# Binding the loops and strands of a SUKH-3 domain

The surface this minibinder covers on its target, a Streptomyces SUKH-3 domain-containing protein, is made mostly of loops, with a little exposed strand. It mixes acidic, polar and hydrophobic side chains, and the 87-residue binder lays its own strands across them.

Target sequence: MDISPEAQQILSASGWTPESFDEKLAEELVGQLHKAQRRRREAATHAFPEAIRALATYGGIAVPARGPGDTAYRDGFTLTPVDGLTSETALQELRQLTVDEEYFFPIGAIPDIHGKLLISDHGKVVMYGPNGYFLVGNSMNEALNNLIAGVEPGEFF

Starting binder sequence: MVEIDLASDAREYRFGNQRMYQIRYRSEDADISIFVIEDDEEIRIHLYDNDDDDREEQVEYPVDPGRTIYRFNVRFLGIDFLIILER

Predicted starting complex, target first:
Amino acid sequence: MDISPEAQQILSASGWTPESFDEKLAEELVGQLHKAQRRRREAATHAFPEAIRALATYGGIAVPARGPGDTAYRDGFTLTPVDGLTSETALQELRQLTVDEEYFFPIGAIPDIHGKLLISDHGKVVMYGPNGYFLVGNSMNEALNNLIAGVEPGEFF
Amino acid sequence: MVEIDLASDAREYRFGNQRMYQIRYRSEDADISIFVIEDDEEIRIHLYDNDDDDREEQVEYPVDPGRTIYRFNVRFLGIDFLIILER
């Protein structure tokens, strides 16, 4: 799925381009998460290729809230793993909810609704919030299109 | 006591079969996020201290068939909230 024209415009305001790819930044962001996990005495979450690619492409971006959207409010979000710090127990629970036992990696947050954004090793993006787990997109690009346009999250499996 | 009328004071979200109301209460001494989550069977109120990630509370109430107005008294961080939900 391609980034929509609207998402491209919003991401470009943060300095992003279609050629953006920064593996050094991705490794720094993963390192920040692992440091936070060590402070909590939890295992370091494995940064599988889908997580690395998402962070190399979009890591560090912050989008402010932009009011009512297509079917949902367009909340602000950040793509910084430590903002989505999720307990080892919750990550294990999330894996067990998937049919294929997909692994999840924190990639960001939706602060105003206490939502955490995670990507799976199959490329799905999920929000974990006060009311449970929800599908934001079946790919990173679809998830960004939905978050930026203000599309209601789907059921998680 | 802080009175919250969800119909006028909350931002409303829909997640599948659930409706969620979000309120942010901010004073000199407190910054609190309140979520009221309802479906056909229950109403859950979740409170977060935005200044301390370790402080949160959750209270659950059953939905009574035929009842349209709910008034919840919830105390969090020394603050009494009256939350009004019309279904």

Every structure and outcome here comes from computation, with nothing measured at the bench. Each variant makes substitutions in the current lead, initially the starting binder, and is compared with it.

## Strand 2 and the rest of the sheet

What do R11G and R14Y, both on strand 2, do?

Predicted binding is far weaker, and the binder cannot be placed reliably. Its R11 lies against the target's Y73, hydrogen-bonds to it and forms a salt bridge with target D75, while R14 rests on target E152. Glycine has no side chain to do R11's work, a plausible cost, although R14Y may contribute.

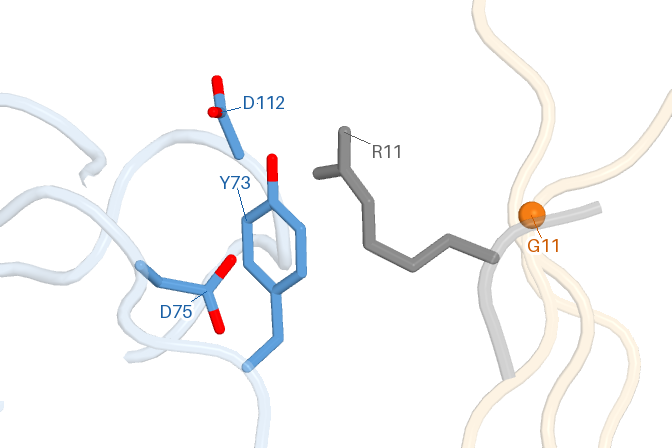
R11G beside target Y73, D75 and D112, with the old side chain gray, the new residue orange and the target's residues blue. Throughout, dashed lines are the polar contacts of just the one model drawn; the text follows the consensus of the predictions, so the two can differ.

How does R14F fare with Q22I on strand 3?

This variant scores below the current lead. F14 only grazes target E152, and position 22 exchanges a faint touch on target D112 for packing against I113. Elsewhere, binder M20 loses target I113, F15 loses target N131, and R11 loses its hydrogen bond to target Y73. The new packing seems not to repay these losses.

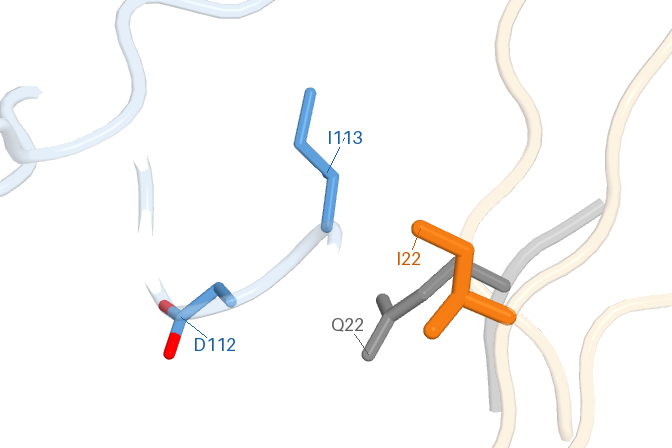
Q22I with the target's D112 and I113.

What follows from F15M on strand 2 and H46M on strand 5?

The modelled interaction gets weaker. The binder's F15 ring spans target M127, N131, F134 and P153, whereas the narrower methionine keeps only M127 and F134, suggesting that this patch suits a broad ring. M46 sits closer against target P130 than histidine does, and Q22 gains a hydrogen bond to the target's D112 backbone, but R44 loses its bond to the P130 backbone.

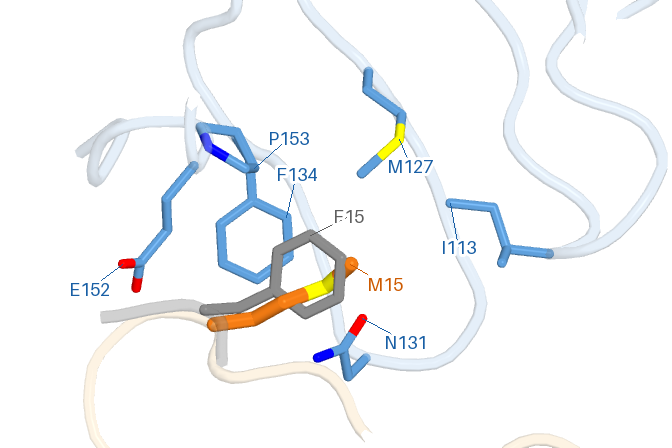
F15M among target M127, N131, F134 and P153.

What if F15K is paired with I37G on strand 4?

The pair scores far below the current lead, with no dependable bound structure. Lysine brings a charge to the ring's largely hydrophobic site, and glycine removes the side chain that lies on target P130 and N131. Glycine also tends to destabilize strands, so either substitution could be responsible.

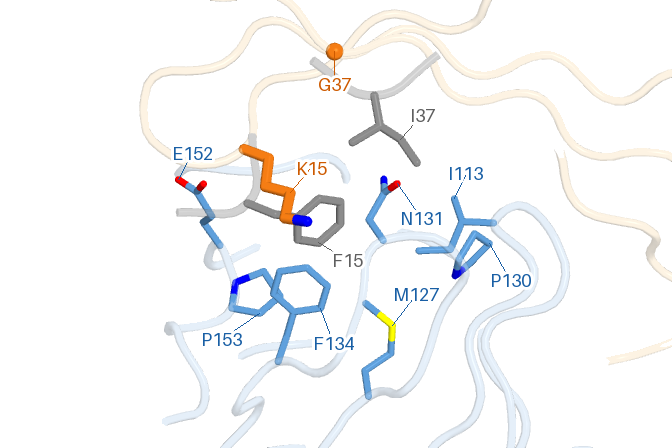
F15K and I37G near target M127, P130, N131 and F134.

How do Y13L on strand 2 and Y48W on strand 5 affect the design?

Predicted binding becomes much weaker, and the binder's placement is uncertain. In the current lead, Y13 nestles against target Y73, D75 and I113 and hydrogen-bonds to D75, which leucine's side chain cannot do. Y48 lies on target H114 and P130, where tryptophan may be too bulky.

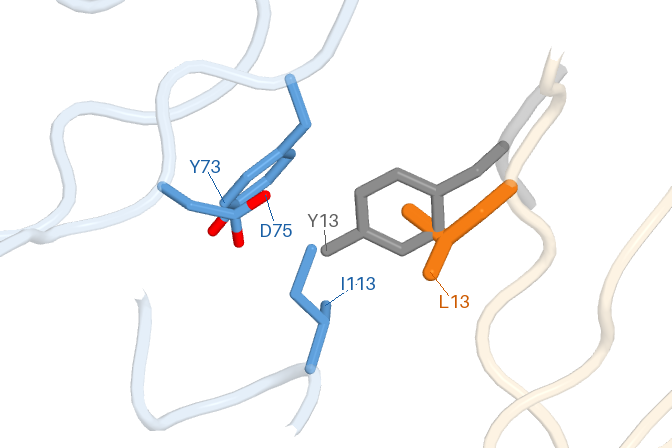
Y13L with target Y73, D75 and I113.

What happens with R11H and H46Y?

The modelled interaction gets far weaker, leaving no trustworthy arrangement to inspect. Histidine is shorter than arginine and mostly neutral, so it probably cannot reproduce R11's contacts with target Y73 and D75. Tyrosine also adds bulk where H46 just brushes target P130, and the two effects cannot be separated.

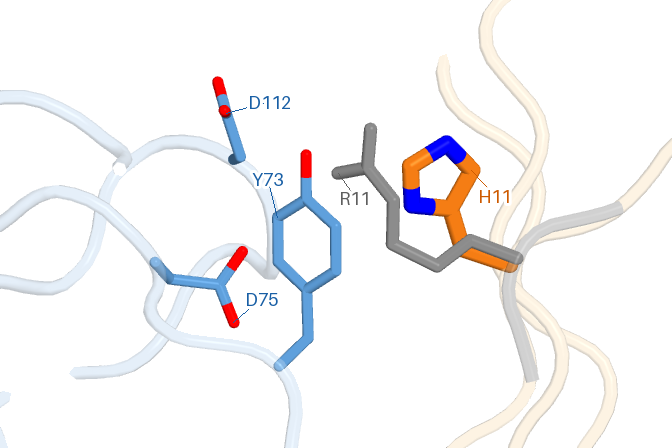
R11H near the target's Y73, D75 and D112.

Where does Y13R, combined with Q18E on strand 3, leave the binder?

It scores below the current lead. R13 keeps target Y73 and forms salt bridges with D75 and D112, but gives up tyrosine's packing on D75 and I113. E18 still grazes target N131, though no longer F134. Binder R11 stops packing against Y73 and pairs with D112, while binder D54 pairs with target R40. Exposed salt bridges compete with water, which may explain why they fail to compensate.

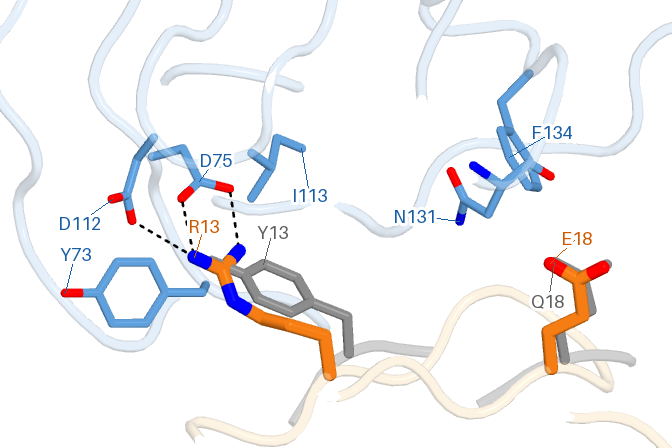
Y13R and Q18E with target Y73, D75, D112, I113, N131 and F134.

What is the effect of F15L with Y48G?

Predicted binding is much weaker, and no reliable complex emerges. Two binder rings disappear together, one from the patch around target M127 and F134, the other from target H114 and P130. Leucine is hydrophobic but lacks a flat face, and glycine offers no replacement packing, so both sites may suffer.

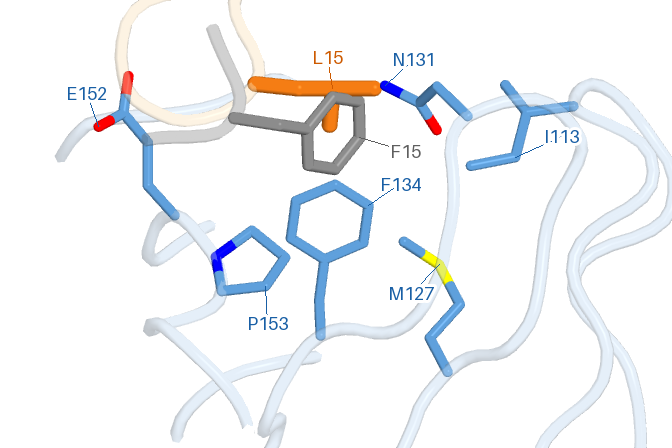
L15 from F15L, shown with target M127, N131, F134 and P153.

And F15V together with R44K on strand 5?

This pair scores far below the current lead, with its binding geometry unresolved. Valine is probably too short to reach across F15's site from target M127 to P153. Lysine preserves R44's charge, but whether it preserves the hydrogen bond to the target's P130 backbone is unknown.

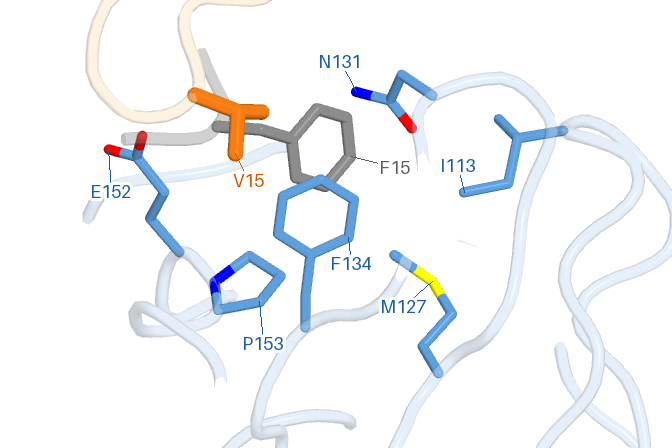
F15V beside target M127, N131, F134 and P153.

## Strands 4 and 5 and the loop beyond

What comes of R44L and the loop substitution N50S?

The modelled interaction becomes far weaker, and the binder finds no convincing position. Leucine's side chain cannot make R44's hydrogen bond to the target's P130 backbone, and serine may be too short for N50's bond to target H114. Either loss could matter.

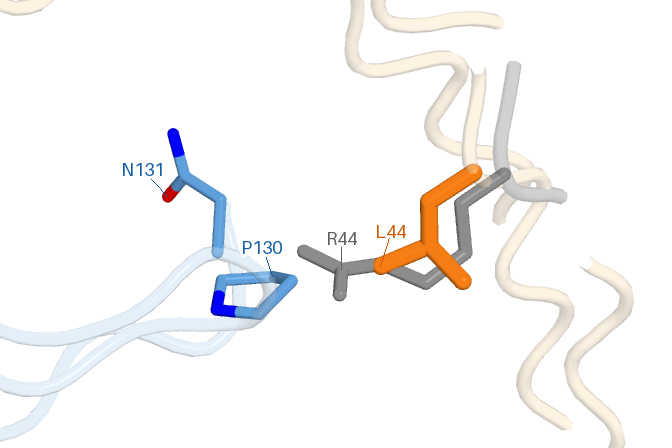
R44L with target P130 and N131.

How does the binder respond to F35Q on strand 4 plus N50D?

Its predicted binding is weaker. F35 covers target I113, H114 and P130, and glutamine replaces that packing with a hydrogen bond to the I113 backbone. Since D50 retains the bond to target H114, the missing ring is the likelier cause, though the added charge is not tested alone.

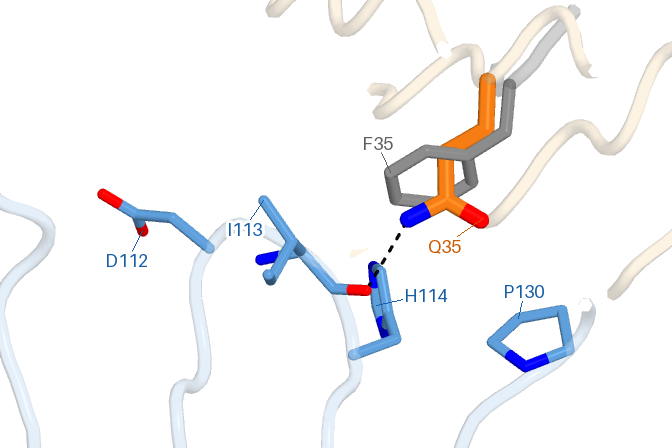
F35Q near target D112, I113, H114 and P130.

What about R11V with F35A?

The variant scores far below the current lead and yields no credible bound model. Valine cannot supply arginine's polar contacts with target Y73 and D75, and alanine leaves only a methyl group where a ring meets target I113, H114 and P130. Separate parts of the interface probably lose support at once.

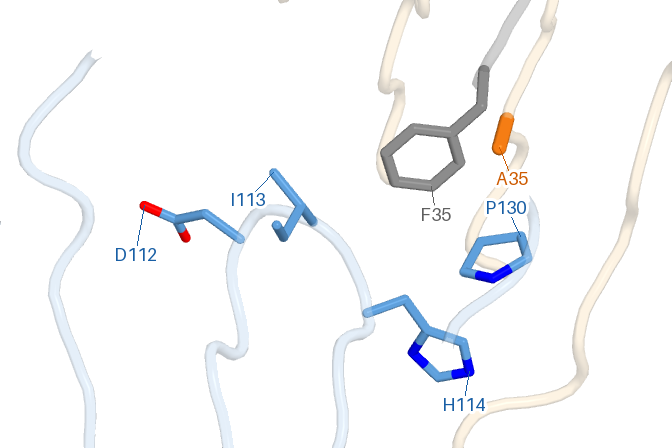
F35A with target D112, I113, H114 and P130.

What changes when strand 5 takes both R44T and Y48H?

The modelled interaction gets weaker. T44 makes no lasting contact, and H48 keeps target H114 but loses P130, so both positions let go of that proline. The shorter side chains apparently lack the reach, and a new salt bridge from binder R11 to target D112 does not make up the difference.

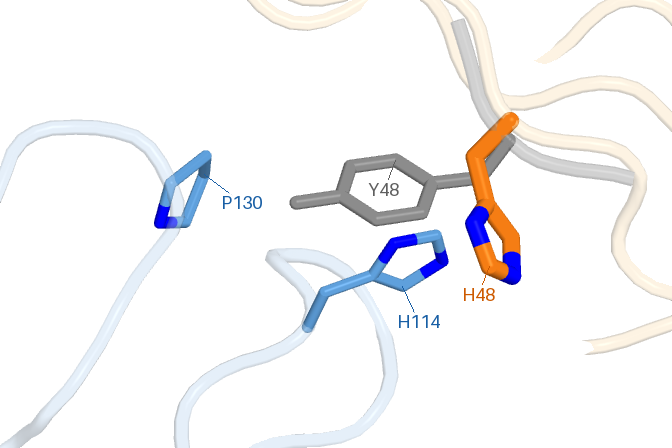
Y48H beside the target's H114 and P130.

## Across the binding face

How do F15Y and Q22A compare with the current lead?

Predicted binding is stronger, and this variant replaces the starting binder as the current lead. Y15 keeps the ring's contacts with target M127, N131, F134 and P153, while A22 drops glutamine's faint touch on target D112. Tyrosine's hydroxyl may suit the patch's polar edge, or alanine may let the sheet settle, but these contacts do not reveal which substitution helps.

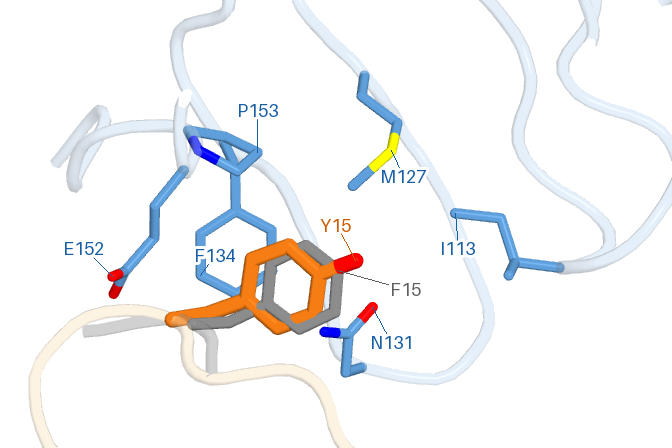
F15Y among target M127, N131, F134 and P153.

What does adding E38D on strand 4 and H46K do?

The result scores above the current lead, and both substitutions are carried forward. Position 38 has no persistent target contact before or after. By this stage H46 lies against target P130 and hydrogen-bonds to its backbone, and K46 does the same. Binder S33 gains a hydrogen bond to target H114, while Q18 and R44 lose theirs to the target backbone at N131 and P130, respectively. Flexible lysine may suit a backbone carbonyl, but the contacts do not clearly explain the gain.

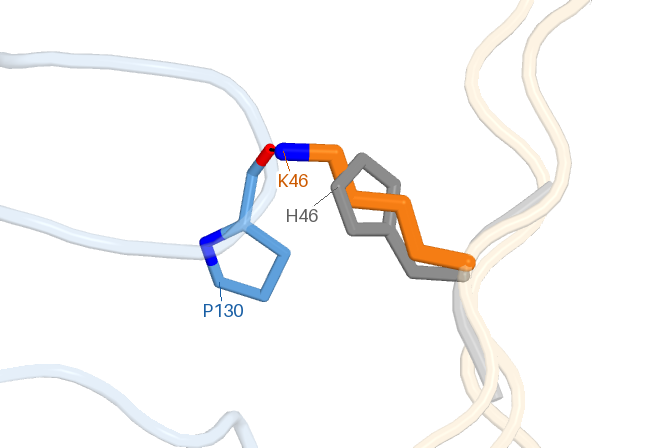
H46K with the target's P130.

How do R14F and Y48F play out on this background?

Predicted binding is weaker, so neither is kept. F14 skims target E152 as arginine now does, F48 retains target H114 and P130, and binder S33 adds packing against H114. The contacts offer no explanation, though both substitutions remove polar groups, and both variants containing R14F score below their leads.

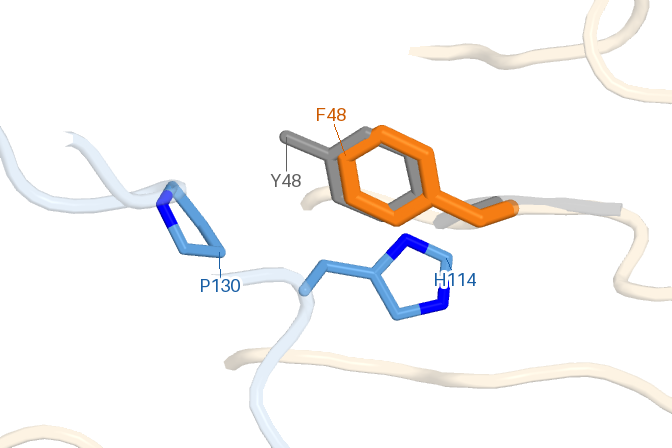
Y48F next to target H114 and P130.

What results from Q18N with I37W?

The modelled interaction gets far weaker, and the current lead stands. Its Q18 has a hydrogen bond to target N131, which the shorter asparagine loses. I37 lies on target P130 and N131, whereas tryptophan shifts to N131 and F134. Although binder Y13 gains packing on target Y73, Y15 loses N131 and K46 loses its bond to the P130 backbone, suggesting that the large ring crowds its neighbours.

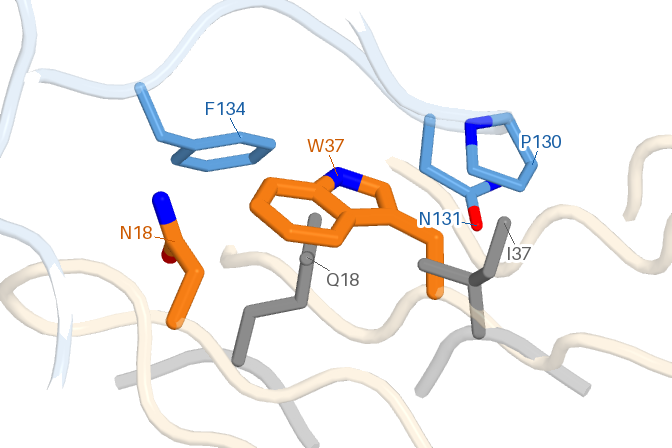
I37W and Q18N with target P130, N131 and F134.

## The whole interface

The best design carries F15Y, Q22A, E38D and H46K. Its predicted binding is far stronger than the starting binder's, and its interface is modelled with confidence.

Final binder sequence: MVEIDLASDAREYRYGNQRMYAIRYRSEDADISIFVIDDDEEIRIKLYDNDDDDREEQVEYPVDPGRTIYRFNVRFLGIDFLIILER

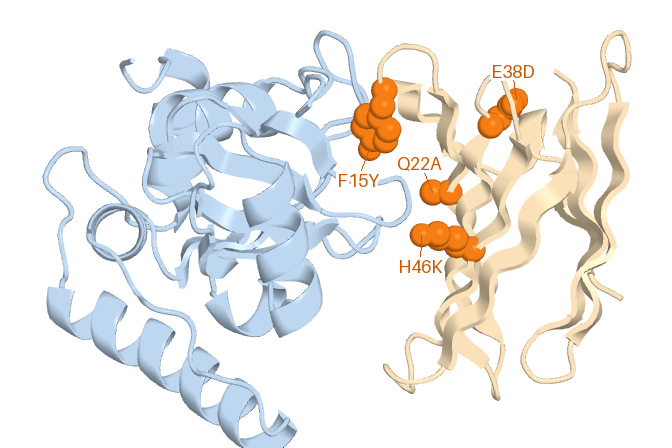
The final complex, with the target pale blue, the binder pale orange and side chains that differ from the start as orange spheres.

The predictions favor a sheet bearing aromatic rings: Y13 against target D75 and I113, tyrosine or phenylalanine at 15 against target M127, N131, F134 and P153, and F35 and Y48 around target H114 and P130. Medium-sized hydrophobic side chains fill in, with binder M20 on target I113 and N131, and I37 on target P130 and N131.

Around this packing, they favor hydrogen bonds from binder R11 to target Y73, Y13 to target D75, Q18 to target N131, S33 and N50 to target H114, and K46 to the target's P130 backbone. The backbone of binder G16 also bonds to target E152.

Because substitutions come in pairs, each preference is an inference. On that footing, the predictions favor keeping arginine at 11 and 14, and avoiding nonaromatic residues at 13, 15 and 35, glycine or tryptophan at 37 and 48, and any trade of ring packing for extra salt bridges.